# Side-chain changes in a minibinder modelled against YqeC

A tyrosine on a strand near the C terminus distinguishes this site on YqeC, a selenium-dependent hydroxylase accessory protein from Mediterraneibacter. The sequence used may be one domain of the protein.

Target: MISIAGGGGKTTTAFCLKRGFAERKEPVLLTTTTHMRRPTGPEVLLEDSETEFQTKLKKYGWVIAGLPVENGKISSMPDTFLEKRILEKISMVIEADGARCLPVKMPEAWEPVLHPQTDLFVGVIGLDALGQPLGEICFRRNLAAEFLEKDLDEKMTWEDLARIAAAPEGLMKGTEHIRRRLVFLNKAEGKERIEAGKKIASYLQERKIGEVYLSSYGEEERA

Starting minibinder, 63 residues: NDKEELTDQVFFKAMKDSELAAELIKAYINDDFDKIIEVAKKLLEKLDKDSELYEVYEKYLKK

A model of the two together, with the target as the first chain:
Amino acid sequence: MISIAGGGGKTTTAFCLKRGFAERKEPVLLTTTTHMRRPTGPEVLLEDSETEFQTKLKKYGWVIAGLPVENGKISSMPDTFLEKRILEKISMVIEADGARCLPVKMPEAWEPVLHPQTDLFVGVIGLDALGQPLGEICFRRNLAAEFLEKDLDEKMTWEDLARIAAAPEGLMKGTEHIRRRLVFLNKAEGKERIEAGKKIASYLQERKIGEVYLSSYGEEERA
Amino acid sequence: NDKEELTDQVFFKAMKDSELAAELIKAYINDDFDKIIEVAKKLLEKLDKDSELYEVYEKYLKK
């Protein structure tokens, strides 16, 4: 079970992993423990149906599942649905919070919602936050301003992102019991972001937070 | 320390290749360090030999 939380690129990361498992002929479930935007497509399961799950899994090699809620979103499947997938040892990719597509966030008291059987945590930060005003790129910007001791118009530095990424009040919230933790620094595009990403990675590794990856999906913005 | 340095090496653009990304994640879940190194070698074959990442990465793969 893989749980993904944090900022920019979570959905892209989740879909990348889903595609990778599918290409390896490994059955995979993508779902959420909170709320996410309702996906579209024939592989989407919007009801608690074992028959429909198995049919879609056989036909497509993967399923995206959640129960419909208001405002074009889905919520978590019932616990009994997830328990069956755990017993079947199906690969699961779970979005554990939302970030309104912003590259970085601080969590509220009630998030992330990490499933107790999470084997691997993936924390995500978008490097497109670098050099931007805190108030424009941080979800829950007042929490971020308080944590960083900065004003909303101050520009984000690599140190600010590193502090959020390492913090038990930040990206690492609720992860202290998870065996393996990875940090994905997304949109690692261009010399400045790559240099900053290397500094963030060193900061996190010195503090034994987890393994750090710089990522760029290259084609994420191409239509 | 060798493990920390290897971890630094694996931060390059692994996630661009979805199949290698899934293989890497599964190797971490299983604590399969030989597989992590194997995936790292496959990713090195896709890097430009003139890149800074290629040079640093090649050093650790030659152990």
């Amino acid at each position: 079970m893989i749980s993904i939380a944090g900022g920019g690129g979570k959905t892209t990361t989740a879909f990348c992993l889903k595609r990778g498992f599918a290409e390896r002929k490994e059955p995979v479930l993508l779902t959420t423990t909170t709320h996410m935007r309702r996906p579209t497509g024939p592989e989407v399961l919007l009801e608690d149906s074992e028959t429909e799950f198995q049919t879609k899994l056989k036909k497509y090699g993967w399923v995206i599942a959640g129960l419909p809620v208001e405002n074009g979103k889905i919520s978590s499947m019932p616990d009994t649905f997830l328990e069956k997938r755990i017993l079947e040892k199906i690969s699961m990719v779970i979005e554990a919070d939302g970030a309104r597509c912003l590259p970085v966030k601080m969590p509220e008291a009630w998030e992330p919602v990490l499933h107790p059987q999470t084997d691997l945590f993936v924390g995500v930060i978008g490097l497109d936050a670098l050099g931007q005003p805190l108030g424009e790129i941080c979800f829950r910007r007042n929490l971020a301003a308080e944590f960083l001791e900065k004003d909303l118009d101050e520009k984000m530095t690599w140190e600010d992102l590193a502090r959020i990424a390492a913090a038990p009040e930040g990206l690492m919230k609720g992860t202290e019991h998870i065996r393996r933790r990875l940090v994905f620094l997304n949109k690692a595009e261009g010399k400045e972001r790559i240099e900053a990403g290397k500094k963030i990675a060193s900061y996190l590794q010195e503090r034994k937070i987890g393994e750090v990856y710089l990522s760029s999906y290259g084609e994420e913005e191409r239509a | 320390n060798d493990k920390e340095e290897l971890t630094d090496q694996v931060f390059f653009k692994a996630m661009k290749d979805s199949e290698l990304a899934a293989e890497l994640i599964k190797a971490y879940i299983n604590d399969d360090f030989d597989k992590i190194i194997e995936v790292a070698k496959k990713l090195l074959e896709k890097l430009d030999k003139d890149s800074e990442l290629y040079e640093v990465y090649e050093k650790y793969l030659k152990k």

All structures, and all gains, losses and ties in binding, were computational estimates rather than measurements. Each variant was built on the incumbent, the best design up to that point. Changes refer to the binder, and residues numbered above 63 belong to the target. The starting design had no reliably placed binding mode.

## The binder's first two helices

One would expect the D8K+A22V variant to bind about as tightly as the starting design. Neither the charge reversal in helix 1 nor the larger side chain in helix 2 came with a defined complex, and the start remained the incumbent.

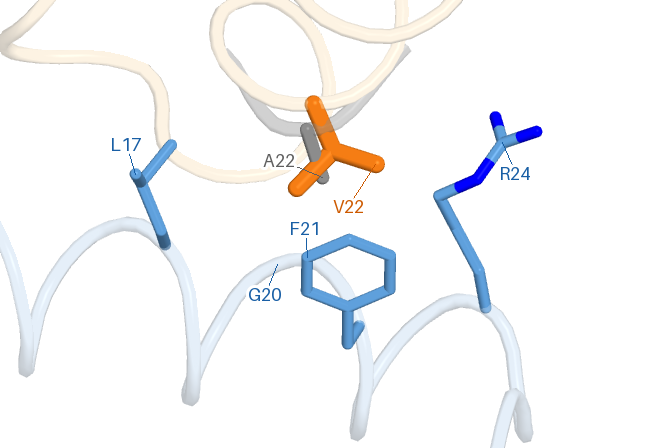
A22V beside target Leu17, Gly20, Phe21 and Arg24, with the old side chain gray, the new one orange and target residues blue. These views use one predicted model apiece and draw its polar contacts as dashes; the text counts only contacts that most of the models share.

Given E4K+F11L, predicted binding was essentially unaltered. Helix 1 exchanged an acid for a base and an aromatic ring for a branched chain, but its placement stayed uncertain. The pair was dropped.

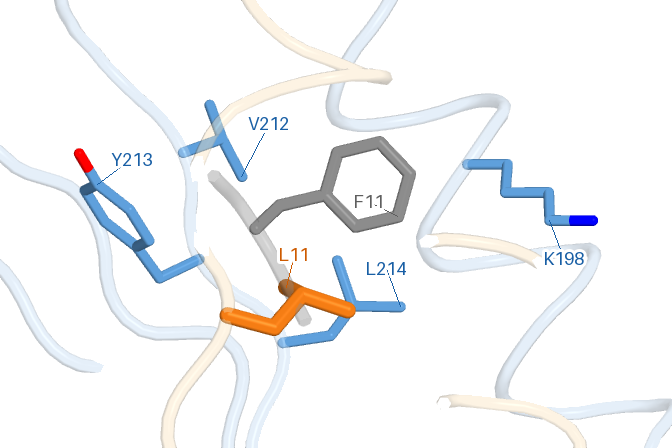
F11L with target Lys198, Val212, Tyr213 and Leu214.

As for E19D+I25V, the variant was modelled to bind much like the incumbent. Each change shortened a helix 2 side chain by one carbon. No dependable contacts emerged, and neither was kept.

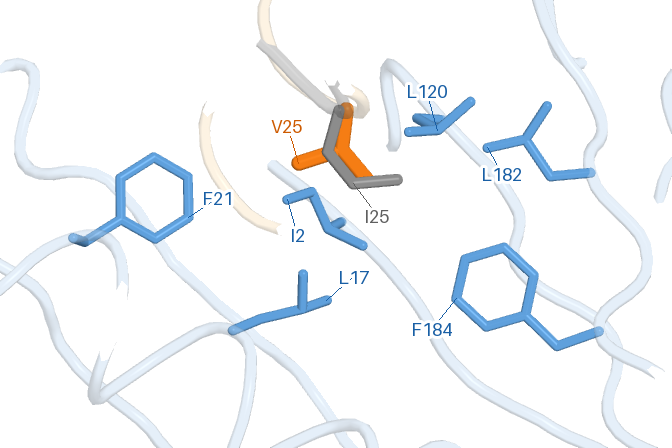
I25V among target Ile2, Leu17, Phe21, Leu120, Leu182 and Phe184.

The D8E+I29L variant was likewise expected to match the incumbent. These conservative changes preserved the charge in helix 1 and the hydrophobicity in helix 2. The complex remained unresolved, and both were set aside.

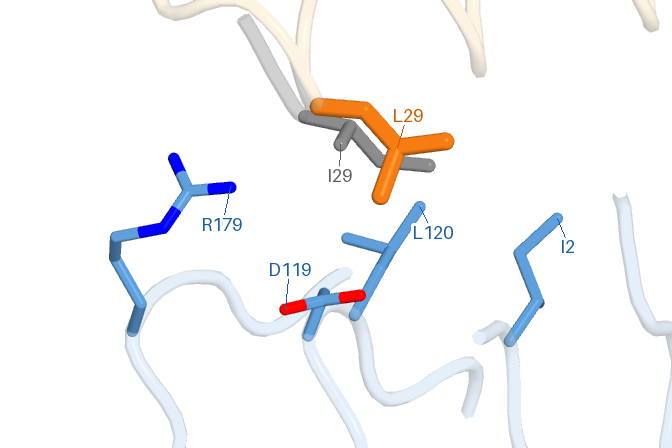
I29L near target Ile2, Asp119, Leu120 and Arg179.

Given D8K alone, predicted binding improved, and this variant became the incumbent. A defined complex appeared, in which binder Lys8 hydrogen-bonded to Ser202 and lay against Gln205 on a target helix. Lysine's reach and positive charge may have suited this surface, near Glu211, better than an acid. The contacts did not explain why the same change had brought no gain alongside A22V.

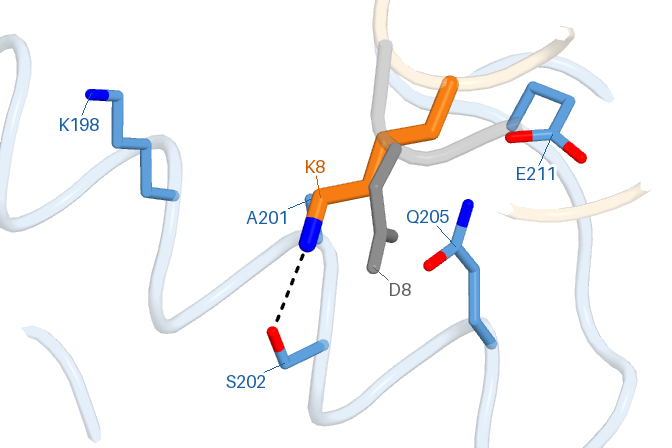
D8K with target Lys198, Ala201, Ser202, Gln205 and Glu211.

With E4H+K16T, the binder was predicted to hold more loosely, and the pair was rejected. In helix 1, Glu4 had only grazed Gln205, while Lys16 had brushed Tyr213, Ser216 and Tyr217. Such faint contacts did little to explain why the variant lost its defined placement.

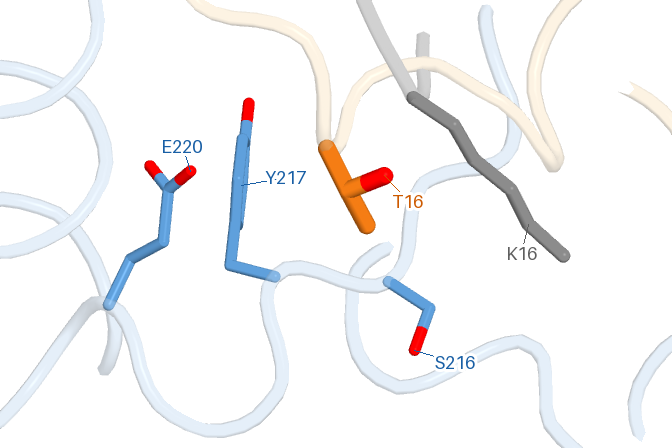
K16T near target Ser216, Tyr217 and Glu220.

One would expect F11H+K26Q to bind more weakly than the incumbent, and it was discarded. Binder Phe11 had rested on Leu182 and Glu211 in the target's strands. Binder Lys26, in helix 2, had touched target Phe21 and formed a salt bridge with target Glu26, despite the like charge of target Arg24 nearby. The variant could not be placed reliably, perhaps because it gave up a nonpolar ring, an ion pair, or both.

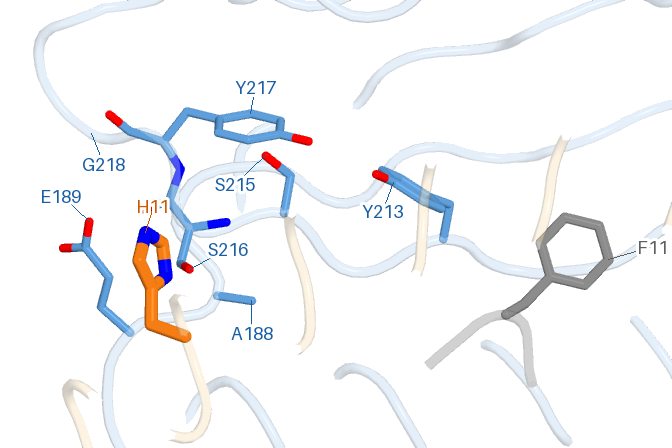
F11H, overlaid on the earlier design's pose, with target Ala188, Glu189, Tyr213 and Ser215 to Gly218.

## Helix 2 and its neighbours on the target

Given I29M+D48P, computed binding improved, and both changes were carried forward. Binder Ile29 had contacted Leu120 and made a backbone hydrogen bond to Arg179. The longer, more flexible methionine kept both and also reached target Ile2 and Asp119, while binder Ile25 gained Phe184. Loop position 48 made no lasting target contact as either residue. Broader packing was a plausible cause, although proline might have contributed by stiffening the loop.

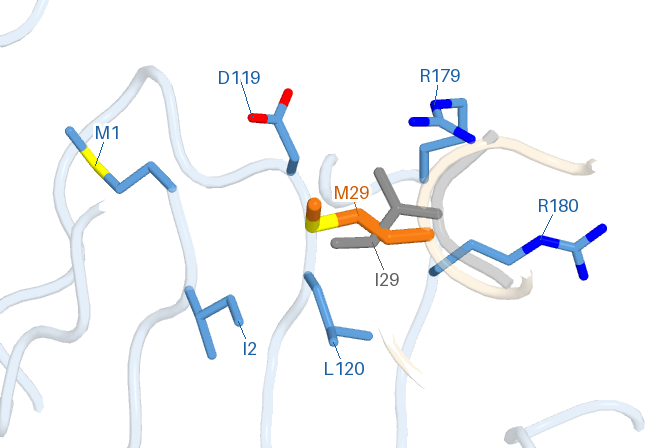
I29M with target Met1, Ile2, Asp119, Leu120, Arg179 and Arg180.

A22V on this binder was predicted to bind more tightly, and it was retained. Binder Ala22 had touched only Gly20 on a target helix, whereas valine also met Leu17, Phe21 and Arg24 of that helix. Glycine's lack of a side chain probably left a hollow that valine filled better. Binder Met15 also gained target Cys16, Phe184 and Ser215, although two backbone hydrogen bonds to Tyr213 were lost. The benefit evidently depended on context, since the first variant had shown none.

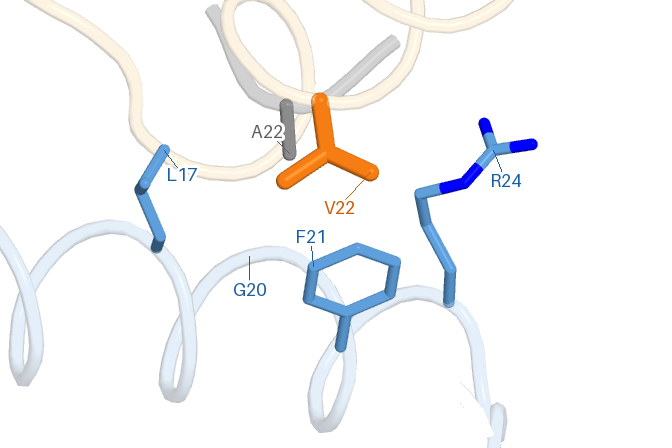
A22V against target Leu17, Gly20, Phe21 and Arg24.

## Helices 1 and 2 along the target's strands

One would expect the K8Y+K16R variant to bind more weakly than the incumbent, so it was not kept. Binder Tyr8 replaced neither of lysine's contacts with Ser202 and Gln205, and binder Arg16 lost a marginal touch on Glu220. Binder Met15 also left target Cys16 and Ser215. A rigid ring may have fitted the polar surface poorly, but the two changes were not separated.

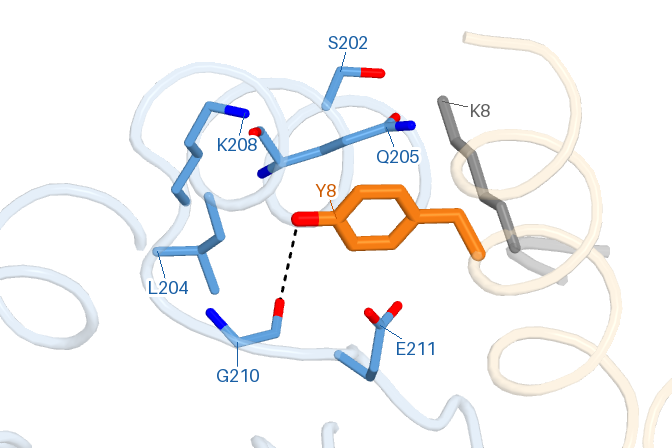
K8Y near target Ser202, Leu204, Gln205, Lys208 and Glu211.

Given F12Y+M29L, expected binding was about the same, and the incumbent stood. In helix 1, Tyr12 kept phenylalanine's contacts with Lys198, Ala201 and Leu214, lost Val212, and found no partner for its hydroxyl. Binder Leu29 lost Leu120, while binder Tyr28 gained a hydrogen bond to the Glu211 backbone. These shifts may have offset one another.

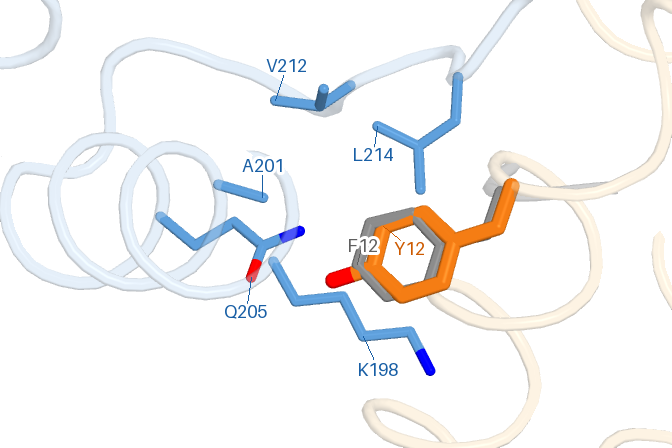
F12Y with target Lys198, Ala201, Gln205, Val212 and Leu214.

As for E19V+L24A in helix 2, the variant was predicted to bind more loosely and was dropped. Binder Val19 still lay against target Glu23 and Arg24, without the like-charge pairing that glutamate had with Glu23. Binder Ala24, however, no longer reached Tyr213 as leucine had. Lost cover on that ring may have outweighed any electrostatic relief.

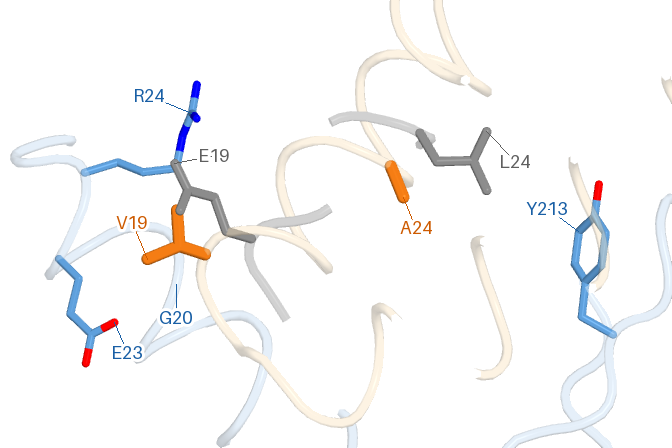
E19V and L24A with target Gly20, Glu23, Arg24 and Tyr213.

The M29Y+E52Q variant was expected to bind more weakly than the incumbent and was rejected. Binder Tyr29 preserved the backbone bond to Arg179 and the packing on Asp119 and Arg180, but lost Leu120 and leaned on Arg179 instead. In helix 4, neutral Gln52 gave up glutamate's salt bridge with Lys198. Either loss could have mattered.

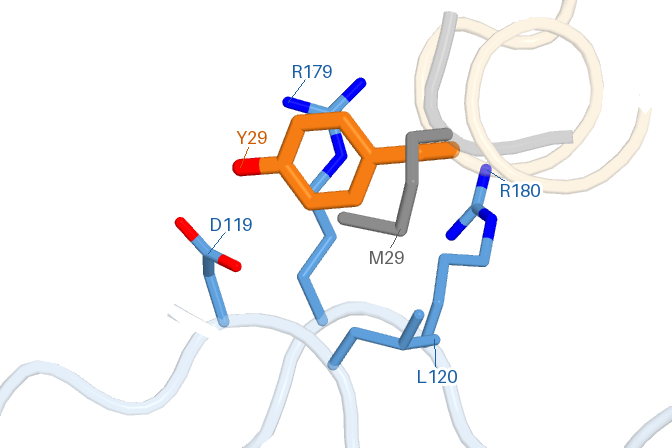
M29Y beside target Asp119, Leu120, Arg179 and Arg180.

## Helix 1 and the target's C-terminal segment

Given T7K+A21S, modelled binding improved, and this variant became the incumbent. Binder Thr7 had merely rested on Glu211, whereas lysine formed a salt bridge with it and lay along Tyr213. Binder Ser21 lost alanine's packing and backbone bond with Tyr213, and only skimmed target Cys16 and Leu17. Helix 1 appeared to shift: its Lys8 gained Tyr213, Phe11 gained Phe184, and Phe12 left Lys198 and Ala201 for Ser215. The new ion pair seemed the likelier contributor, though it was not tested alone.

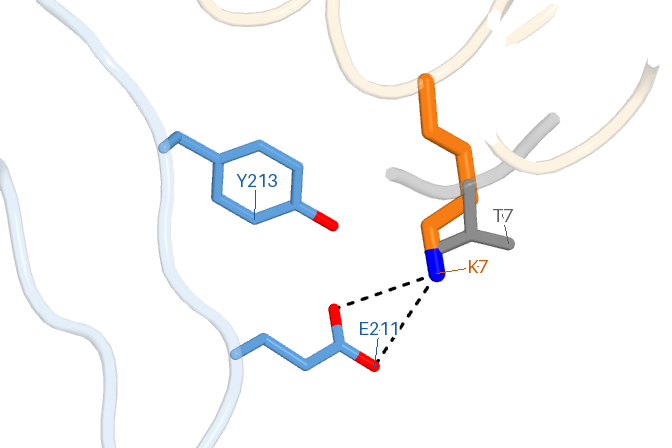
T7K with target Glu211 and Tyr213.

With F12Y+S21A, the binder was predicted to hold more tightly, and both changes were kept. Binder Tyr12 maintained phenylalanine's contacts with Leu214, Ser215 and Ser216, added Glu221 and Ala223, and hydrogen-bonded to the Ala188 backbone. Restored binder Ala21 grazed the same residues as serine. Unlike in the earlier F12Y variant, the hydroxyl now had a partner, which suggested that the shift of helix 1 had made tyrosine useful.

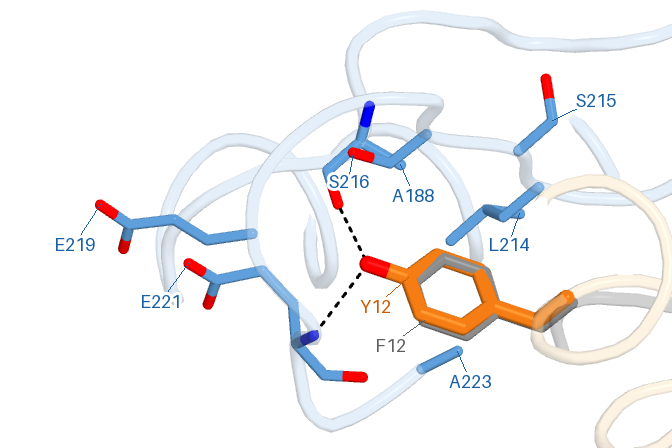
F12Y with target Ala188, Leu214, Ser215, Ser216, Glu221 and Ala223.

One would expect F11E+E55D to bind far more weakly than the incumbent, and it was discarded. Binder Phe11 had covered Leu182, Phe184 and Tyr213, while Glu55 in helix 4 had formed a salt bridge with Arg222. The variant had no well-defined complex. Placing a carboxylate on that hydrophobic patch was probably costly, although the shorter aspartate might also have fallen short of Arg222.

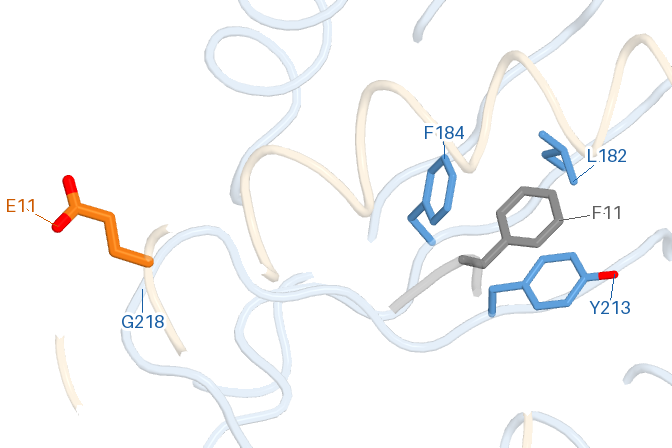
F11E, overlaid on the earlier design's pose, with target Leu182, Phe184, Tyr213 and Gly218.

## The interface as a whole

The best design was the F12Y+S21A variant, which differed from the start by T7K+D8K+F12Y+A22V+I29M+D48P. It had a confidently modelled interface and was predicted to bind far better than the start.

Final sequence: NDKEELKKQVFYKAMKDSELAVELIKAYMNDDFDKIIEVAKKLLEKLPKDSELYEVYEKYLKK

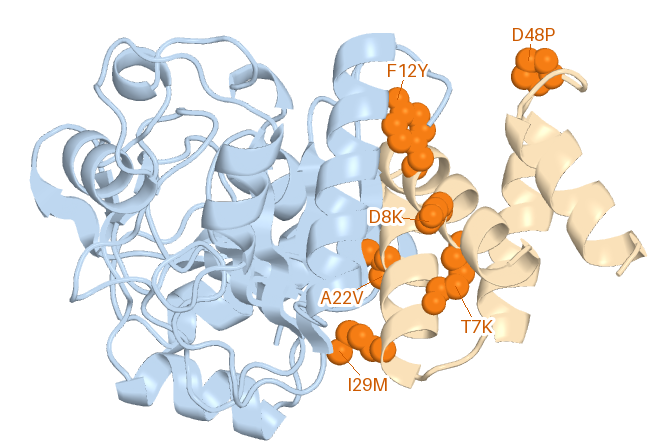
The final complex, with the target pale blue, the binder pale orange and side chains that differ from the start as orange spheres.

The predictions favored a nonpolar centre, with binder Phe11 on Leu182, Phe184 and Tyr213, supported by binder Met15, Ile25 and Tyr28. They also favored a small branched residue at binder position 22 over target Gly20, and a flexible hydrophobic chain at 29 reaching Leu120. At position 12, tyrosine suited the model once its hydroxyl could reach the Ala188 backbone.

Around that centre, the models favored complementary charge. Binder lysines 7 and 8 lay along Tyr213, the former pairing with Glu211, while lysines 13 and 26 paired with target Glu220 and Glu26. Binder Lys16 hydrogen-bonded to the backbone of the C-terminal loop. Binder Asp31 met Arg179 and Arg180, and binder Glu52 and Glu55 met Arg222.

The predictions argued against polar or charged residues at binder position 11, trimming Leu24, replacing Lys16, tyrosine at 8 or 29, and neutralising or shortening the salt-bridging side chains. Each of these cautions rested on paired changes, so their individual costs remained inferences.